User: The target is a FAS1 domain-containing protein from fabids: MGLQHLFMILFLFGFAKSQPTIHPFNHTDLQAAIGDMRARSFYGFAMLLQMLNGTSQPSRELTYLMPGDRELSASAMSADEIEDFLLSHAILMPLYFNDLSHFPTGTLVPSGMDSRMIRIHNRGRGDYFVNNAQIVSVNVCLNSVIKCHGVDAIIEYD

The starting nanobody, numbered sequentially along its chain, is: EVQLVESGGGLVQPGGSLTLSCAASGFTFELATMAWYRQAPGKKRELVAGITWSGRTNYMDSVKGRFTISRDNAKNSVYLQMNSLRAEDTAVYYCARKESSSSLPDAPAYSWGQGTLVTVSS

Co-folded model of the target and the binder:
């Protein structure tokens, strides 16, 4: 009993210091994220990632910000724009929604597009935005080191 | 600071082979689109080959089937395997980081290396 309580106390203190690593992830992690996206009806975004499957994969833990299928179909994106689109819809940090909700409003985080930042801001009452887009489906990817959330628009950059 | 350091250039006979290497630092290499350019004396710098972060490649027509671009994300490196070299391949070869993957070959380059000289001569 006493040893378990000591272990629990040390474990809790360790959590405050631990962060998700940015080490490479494998193909299985990407497939798990794709599975979660499909399970939550993000078929278009999942398909875009699947089309790049079997080539060089990002080795970083990241967060995808996924427009819904309606928004994607309306975008008229050509095949040669897919790679830039995916980078523009990625934060280079693994963020659960709870992590996002603790950022001060106006916080800038790095996107997958080099030199481009995503602004995280809130309007209170749980309304959180990434640039122009509102987060509307939280924590969609639960089975992977890749995190993902649904947004209501294609993310635009100034 | 972005750095691109080319190596592997030299003198080679027609029909010979060379491998160029480019060591990259100062940016997120695994998400970058990379390219090789070349510039012969009195000529414009031209795109030779490009490779996107997902591994999609493109080549100028005159080098297709002879040159192969590749990348190794673990080593932050881009390579150009050059086979069946011809006199017209003589140039300074530059490694470059491209602004975008969607506009190859037309996207501008963010940064350049110092170049490595390839001379093809009998």
């Amino acid at each position: 009993m006493g040893l378990q309580h000591l272990f629990m106390i040390l474990f809790l203190f360790g959590f405050a210091k631990s962060q998700p690593t940015i080490h490479p992830f494998n193909h299985t992690d990407l497939q798990a994220a794709i599975g979660d996206m499909r399970a939550r009806s993000f078929y278009g975004f999942a398909m875009l990632l699947q089309m790049l499957n079997g080539t060089s994969q990002p080795s970083r833990e990241l967060t995808y910000l996924m427009p819904g299928d309606r928004e994607l179909s309306a975008s008229a994106m050509s095949a040669d724009e897919i790679e830039d689109f995916l980078l523009s819809h990625a934060i280079l940090m693994p963020l659960y929604f709870n992590d996002l909700s603790h950022f001060p409003t106006g916080t800038l985080v790095p996107s997958g597009m080099d030199s481009r930042m995503i602004r995280i801001h809130n309007r209170g009452r749980g309304d959180y935005f990434v640039n122009n887009a509102q987060i509307v489906s939280v924590n969609v990817c639960l089975n992977s080191v890749i995190k993902c959330h649904g947004v209501d628009a294609i993310i635009e950059y100034d | 600071e972005v750095q691109l350091v080319e190596s592997g250039g030299g003198l080679v006979q027609p029909g010979g082979s060379l491998t160029l290497s480019c060591a990259a630092s100062g940016f997120t290499f695994e998400l970058a689109t990379m390219a090789w350019y070349r510039q012969a004396p009195g000529k414009k710098r031209e795109l030779v080959a490009g490779i996107t972060w997902s591994g999609r490649t493109n080549y100028m027509d005159s080098v297709k089937g002879r040159f192969t671009i590749s990348r190794d994300n673990a080593k932050n490196s881009v390579y150009l395997q050059m086979n069946s070299l011809r006199a017209e391949d003589t140039a300074v070869y530059y490694c470059a980081r491209k602004e975008s993957s969607s506009s190859l070959p037309d996207a501008p380059a963010y940064s350049w290396g110092q170049g490595t000289l390839v001379t093809v001569s009998s």

Model: Every structure and outcome discussed here is a computed prediction, not a laboratory measurement.

User: True or false: with S54T and S103L, the binder no longer binds the target as well as the starting design.

Model: False; it is predicted to bind far better, and this design becomes the incumbent, the one that further substitutions build on. In CDR2, Thr54 does what the serine does, resting against the target's Leu52 and Glu83 and hydrogen bonding to Glu83, but with an extra methyl group. Position 103 in CDR3 makes no lasting contact as serine or leucine.

Elsewhere, binder Glu30 gains packing against target Pro58 and a salt bridge to Arg60. Binder Ser100 and the Ser102 backbone lose hydrogen bonds to target Asp84, and Ser102 leaves target Glu81. This design alone cannot show which substitution is responsible.

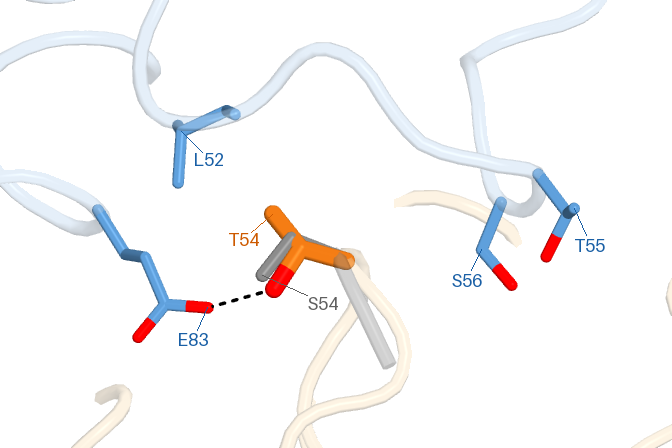
S54T is shown near target Leu52 and Glu83, with the old side chain gray, the new one orange and target residues blue. Here and below, any dashes link polar atoms that lie close in one sampled model; the discussion ignores those that don't recur across predictions.

User: Are E30S and S100K together gain-of-affinity substitutions?

Model: No, predicted affinity is about the same, so the incumbent stays. Glu30 in CDR1 lies against target Pro58, hydrogen bonds to Ser59 and pairs with Arg60, while the short, neutral serine holds none of them. Position 100 in CDR3 only grazes target Asp84 either way, and binder Trp53 loses contact with target Leu52. The glutamate's contacts may be worth less than they appear, or the lysine may compensate through its positive charge.

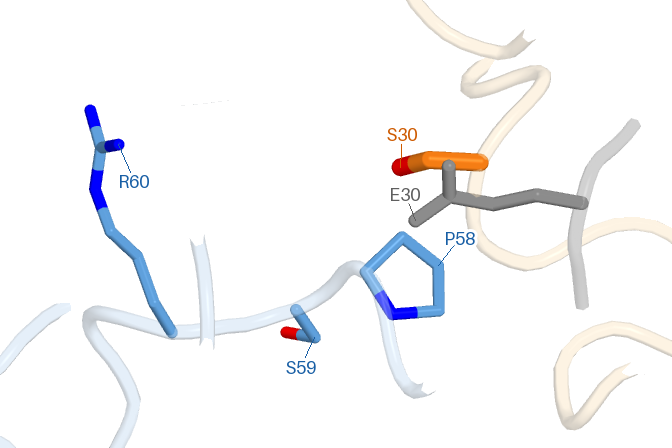
E30S is shown beside target Pro58, Ser59 and Arg60.

User: Would the variant with L31F and T54S bind more weakly than the incumbent, or more strongly?

Model: More weakly, the predictions suggest. Leu31 in CDR1 sits in a largely nonpolar patch formed by target Pro58, Leu87, Leu92 and Gly112. The larger phenylalanine trades Gly112 for Arg60 and Leu62. Binder Ser54 keeps the hydrogen bond to target Glu83 and adds backbone bonds to Thr55 and Ser56, but loses the threonine's packing. Binder Glu30 also drops a hydrogen bond to target Ser59. Either substitution could account for the decline.

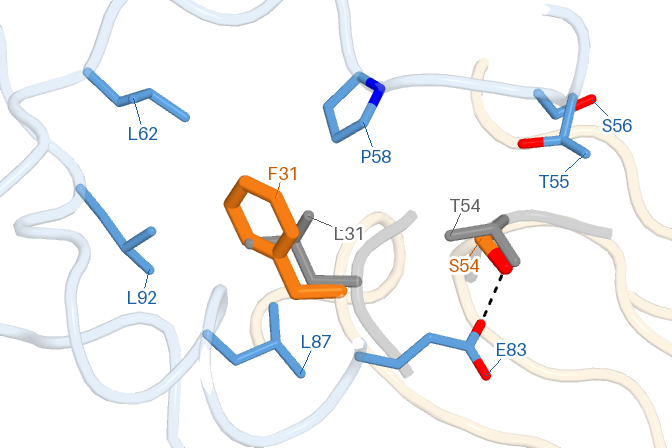
L31F and T54S appear among target Thr55, Ser56, Pro58, Leu62, Glu83, Leu87 and Leu92.

User: Would S101Y make the binder better?

Model: Probably not; it is predicted to be far worse. Ser101 in CDR3 nestles against Glu83 on a target helix and hydrogen bonds to neighboring Asp84 through both backbone and side chain. The tyrosine design cannot be placed reliably on the target, so its contacts are unknown. A bulky ring plausibly prevents the close approach that serine allows.

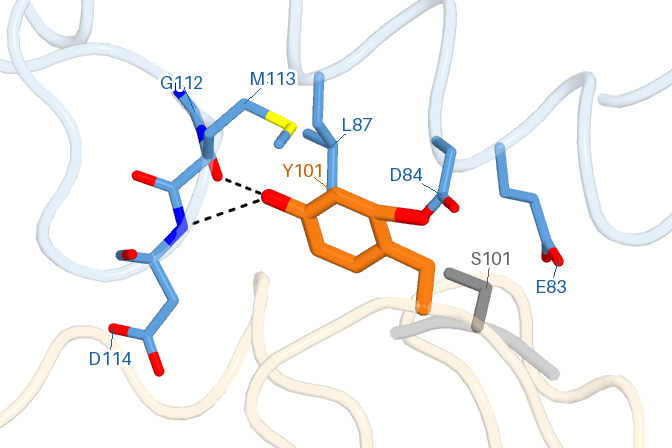
S101Y is drawn with target Glu83, Asp84, Leu87 and Asp114.

User: Would T54S on its own strengthen how the binder grips the target?

Model: No, it weakens the modelled grip. Serine still touches target Leu52 and Glu83 and hydrogen bonds to Glu83. Farther away, binder Glu30 gives up its packing on target Pro58 and gains a bond to the Arg60 backbone. The local contacts do not explain the loss, but this design isolates the value of threonine, whose methyl group may fill space better or steady the loop.

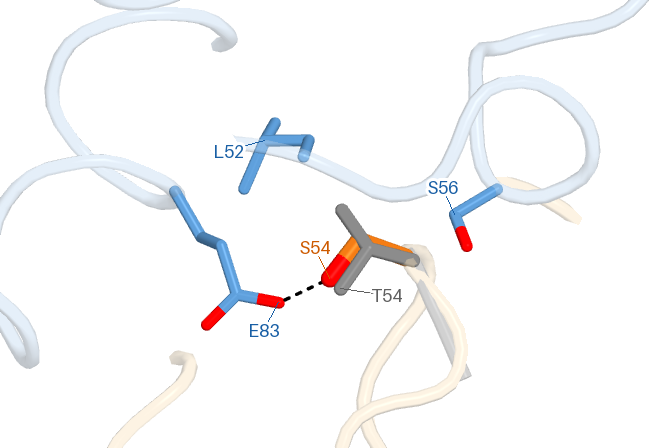
T54S is shown next to target Leu52, Ser56 and Glu83.

User: Good or bad for binding: R97H with S101K?

Model: Bad, by a wide predicted margin. In the incumbent's CDR3, Arg97 forms a salt bridge with target Asp114, and Ser101 bonds to target Asp84. No dependable binding arrangement emerges for the variant. Histidine is shorter than arginine and mostly uncharged, and lysine may be too long for position 101 despite the nearby acids, but the two effects cannot be separated.

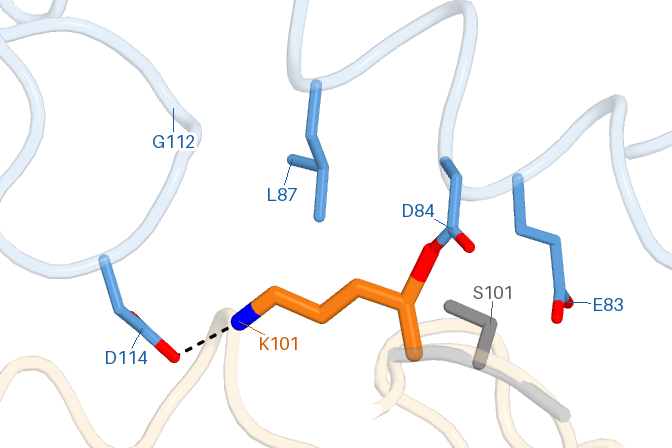
S101K appears with target Glu83, Asp84, Leu87 and Asp114.

User: True or false: with T54N, the binder no longer binds as well as the incumbent.

Model: True, it is expected to bind far less well. Thr54 combines packing against target Leu52 with a hydrogen bond to Glu83. Asparagine can also donate hydrogen bonds, but it is longer and lacks the methyl group. That suggests polarity alone is insufficient here, though the variant's position on the target is too uncertain to show what changes.

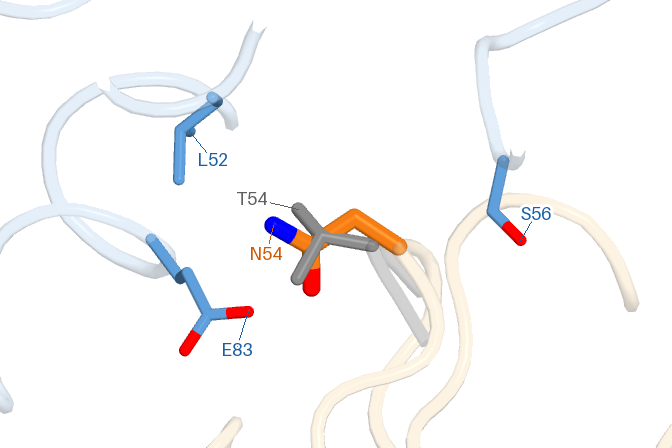
T54N, with the variant laid onto the earlier design's pose, is shown near target Leu52, Ser56 and Glu83.

User: Is Y110A a gain-of-affinity substitution?

Model: Yes, predicted affinity improves. This design becomes the incumbent, carrying Y110A along with S54T and S103L. Neither tyrosine nor alanine at this CDR3 position stays in touch with the target, so the contacts do not explain the gain. Removing the ring might let the loop settle more favorably.

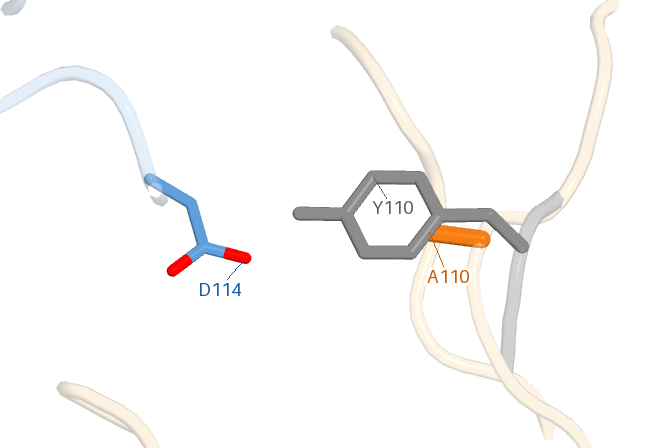
Y110A is drawn with target Asp114.

User: Would the R56F variant bind more weakly than the incumbent, or more strongly?

Model: Much more weakly, according to the prediction. Arg56 in CDR2 lies along target Ala79 and Asp80 and forms a salt bridge with Glu83. Phenylalanine only leans on Glu83, with no charge to offer it. The binder shifts, bringing its Thr28 against target Arg60. A nonpolar ring seems a poor partner for this acidic, helical surface.

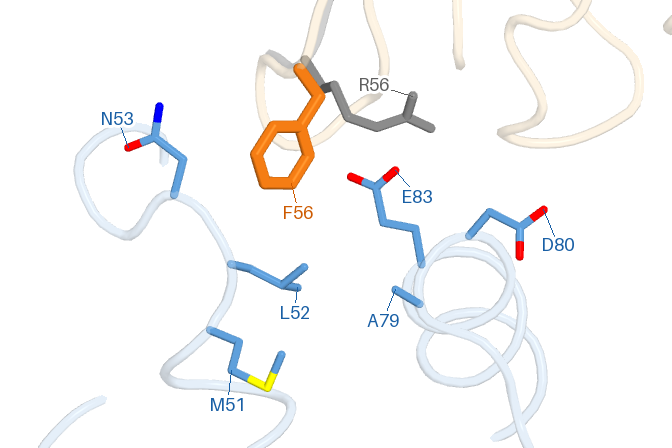
R56F is shown with target Leu52, Ala79, Asp80 and Glu83.

User: Would E30G plus S102G make the binder better?

Model: Probably not; the modelled design looks far worse. The incumbent's Glu30 engages the target loop from Pro58 to Arg60, while its Ser102 in CDR3 only brushes target Asp80. With both glycines, no trustworthy placement is found. Since the design containing E30S holds level, lost glutamate contacts seem an incomplete explanation. Glycine may make either binder loop too flexible.

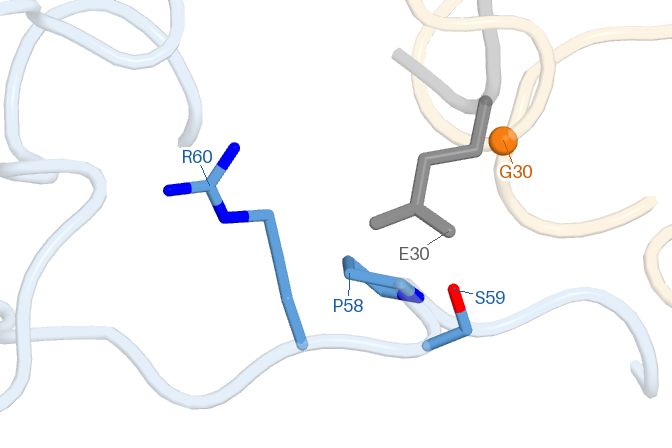
E30G appears beside target Pro58, Ser59 and Arg60.

User: Would T28W and W53T strengthen the binder's grip?

Model: No, they greatly weaken the predicted grip. Thr28 in CDR1 hardly reaches target Arg60 and Leu92. Trp53 in CDR2, by contrast, presses against target Pro58, Glu83, Leu86 and Leu87 and hydrogen bonds to the Glu83 backbone. The variant has no reliable pose to inspect. Losing that broad ring is the likelier cause, but new bulk at position 28 could contribute.

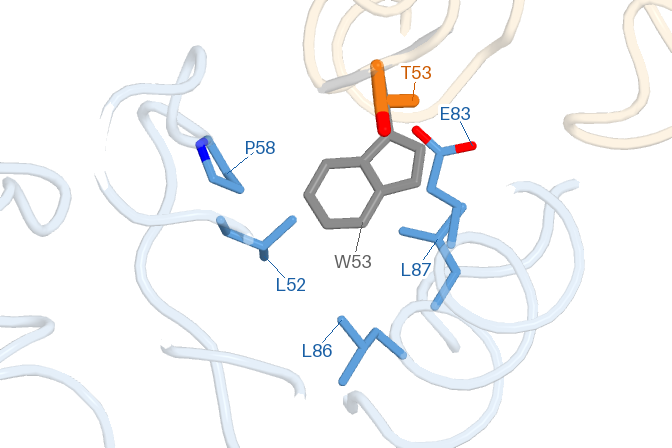
W53T, with the variant laid onto the earlier design's pose, is shown among target Pro58, Glu83, Leu86 and Leu87.

User: Good or bad for binding: R56K with R97K?

Model: Very bad in the prediction, although both charges are preserved. Lys97 keeps the salt bridge to target Asp114 and also packs against it. Lys56 scarcely meets target Glu83, losing the arginine's salt bridge and its contact with Ala79 and Asp80. The binder moves, and its Thr28 meets target Arg60. This points toward position 56 needing arginine's reach and flat charged tip, without clearing R97K.

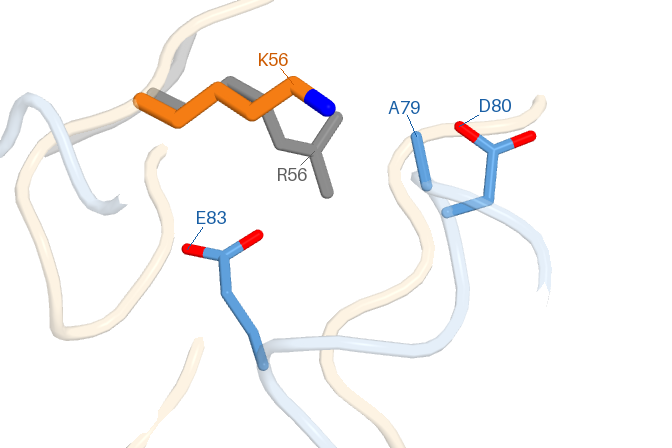
R56K is drawn beside target Ala79, Asp80 and Glu83.

User: True or false: with T54Y and S100K, the binder no longer matches the incumbent.

Model: True, its computed binding is far poorer. Tyr54 still contacts target Leu52 and Glu83 but lacks the threonine's hydrogen bond to Glu83. Lys100, like the serine, only skims target Asp84. The binder changes position, and its Glu30 gains packing against target Arg60. An oversized ring at position 54 is the more plausible cause, since S100K also appears in a design that holds level.

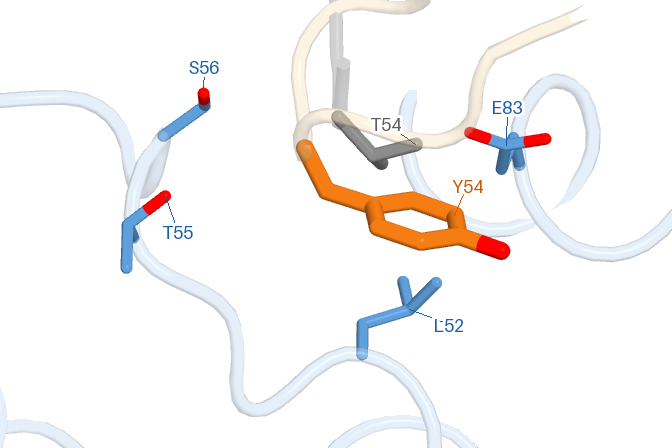
T54Y is shown with target Leu52, Thr55, Ser56 and Glu83.

User: Do T54S and A109G amount to a gain of affinity?

Model: No, they sharply reduce predicted affinity. Ser54 keeps its contacts with target Glu83 but leaves Leu52 and forms a backbone hydrogen bond with target Ser56 as the binder shifts. Position 109 in CDR3 has no stable target contact as alanine or glycine. The drop exceeds that for T54S alone, perhaps because glycine loosens CDR3, although the incumbent also differs between the two comparisons.

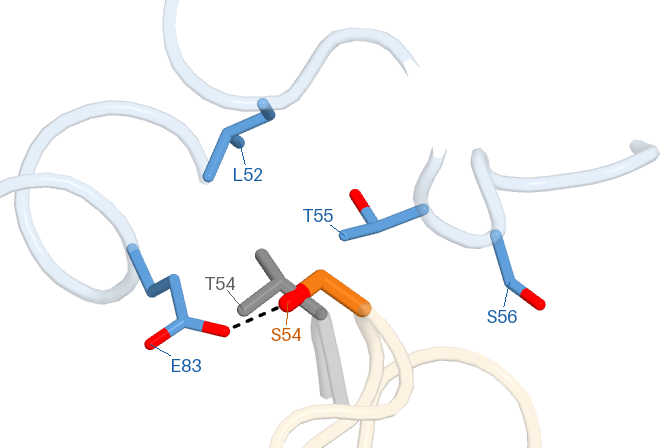
T54S appears near target Leu52, Thr55, Ser56 and Glu83.

User: Would the R56Q variant be a weaker binder than the incumbent, or a stronger one?

Model: It is expected to be far weaker. Glutamine makes only glancing contact with target Leu52 and Glu83, and the binder is displaced. The salt bridge to Glu83 and the packing along Ala79 and Asp80 are gone. Taken with the phenylalanine and lysine designs, this suggests that the site needs arginine's charge and shape together.

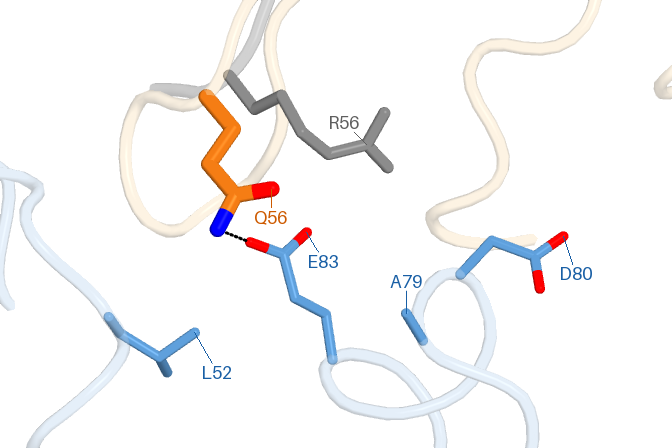
R56Q is drawn with target Leu52, Ala79, Asp80 and Glu83.

User: Would W53Y make the binder better?

Model: Probably not; it looks worse in the prediction. Tyrosine keeps the packing against target Glu83 and Leu87, but loses Pro58, Leu86 and the hydrogen bond to the Glu83 backbone, and the binder sits differently. The smaller aromatic group apparently does only part of the job of tryptophan, which offers a wider surface and a ring NH donor.

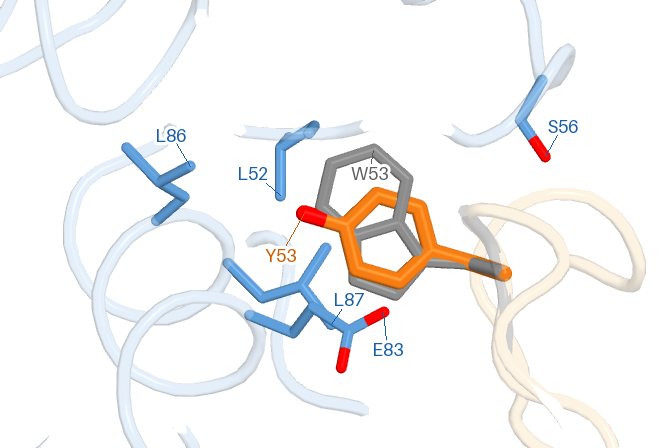
W53Y, with the old binder laid onto the new pose, is shown among target Leu52, Glu83, Leu86 and Leu87.

User: Would S101H tighten the binder's hold on the target?

Model: No, the modelled hold is much weaker. Histidine packs against target Glu83, Asp84 and Leu87 and keeps the backbone hydrogen bond to Asp84. However, it loses the serine's side-chain bond to Asp84 and its contact with Asp80, while binder Trp53 loses its bond to the target Glu83 backbone. As with tyrosine and lysine here, extra bulk probably disrupts a close polar fit.

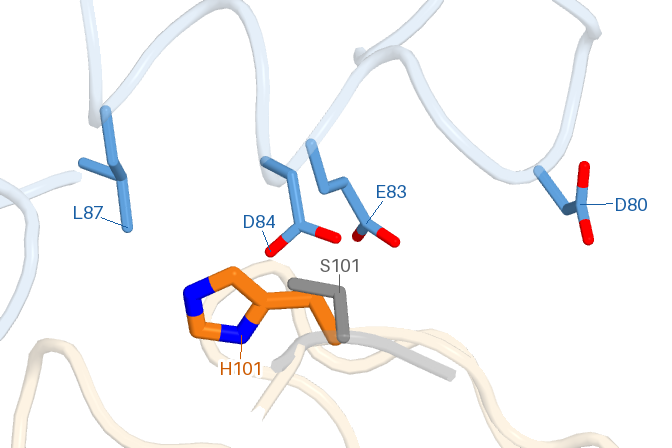
S101H appears beside target Asp80, Glu83, Asp84 and Leu87.

User: Which design ranks best overall?

Model: The incumbent with S54T, S103L and Y110A is predicted to bind far better than the starting design, with moderate confidence in its modelled interface. Its sequence is: EVQLVESGGGLVQPGGSLTLSCAASGFTFELATMAWYRQAPGKKRELVAGITWTGRTNYMDSVKGRFTISRDNAKNSVYLQMNSLRAEDTAVYYCARKESSSLLPDAPAASWGQGTLVTVSS

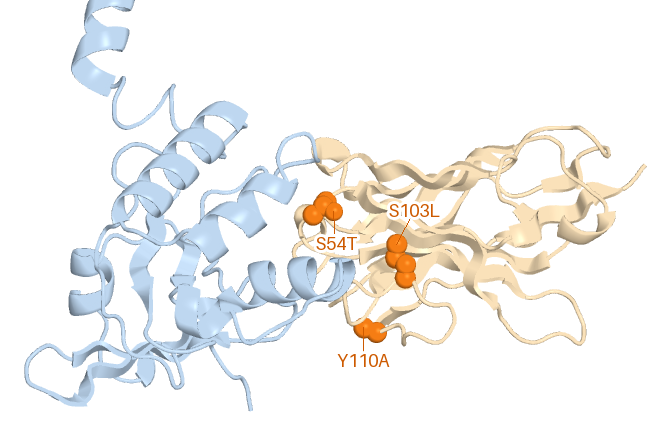
The whole final complex shows the target in pale blue and the binder in pale orange, with side chains that differ from the start as orange spheres.

User: What does this target want from a binder?

Model: The predictions favor a CDR2 built around target Glu83. Binder Thr52 and Thr54 hydrogen bond to it, Arg56 pairs with its charge, and Trp53 bonds to its backbone while covering the nonpolar Pro58, Leu86 and Leu87. That calls for a broad aromatic ring at position 53, a small, branched hydroxyl side chain at 54 and arginine at 56.

In CDR3, they favor a small serine at 101 facing target Asp84, and the best design keeps Arg97 opposite target Asp114. In CDR1, Leu31 fills a nonpolar patch, and Glu30 meets the target loop around Ser59, though it may be replaceable. Positions 30, 31 and 97 are never changed alone, so their preferences are less certain. Away from the contacts, alanine is favored over tyrosine at 110.

The predictions argue against bulk at 101, a smaller residue at 53, and serine, asparagine or tyrosine at 54. They also suggest caution about adding glycines to the loops or assuming that lysine can stand in for arginine.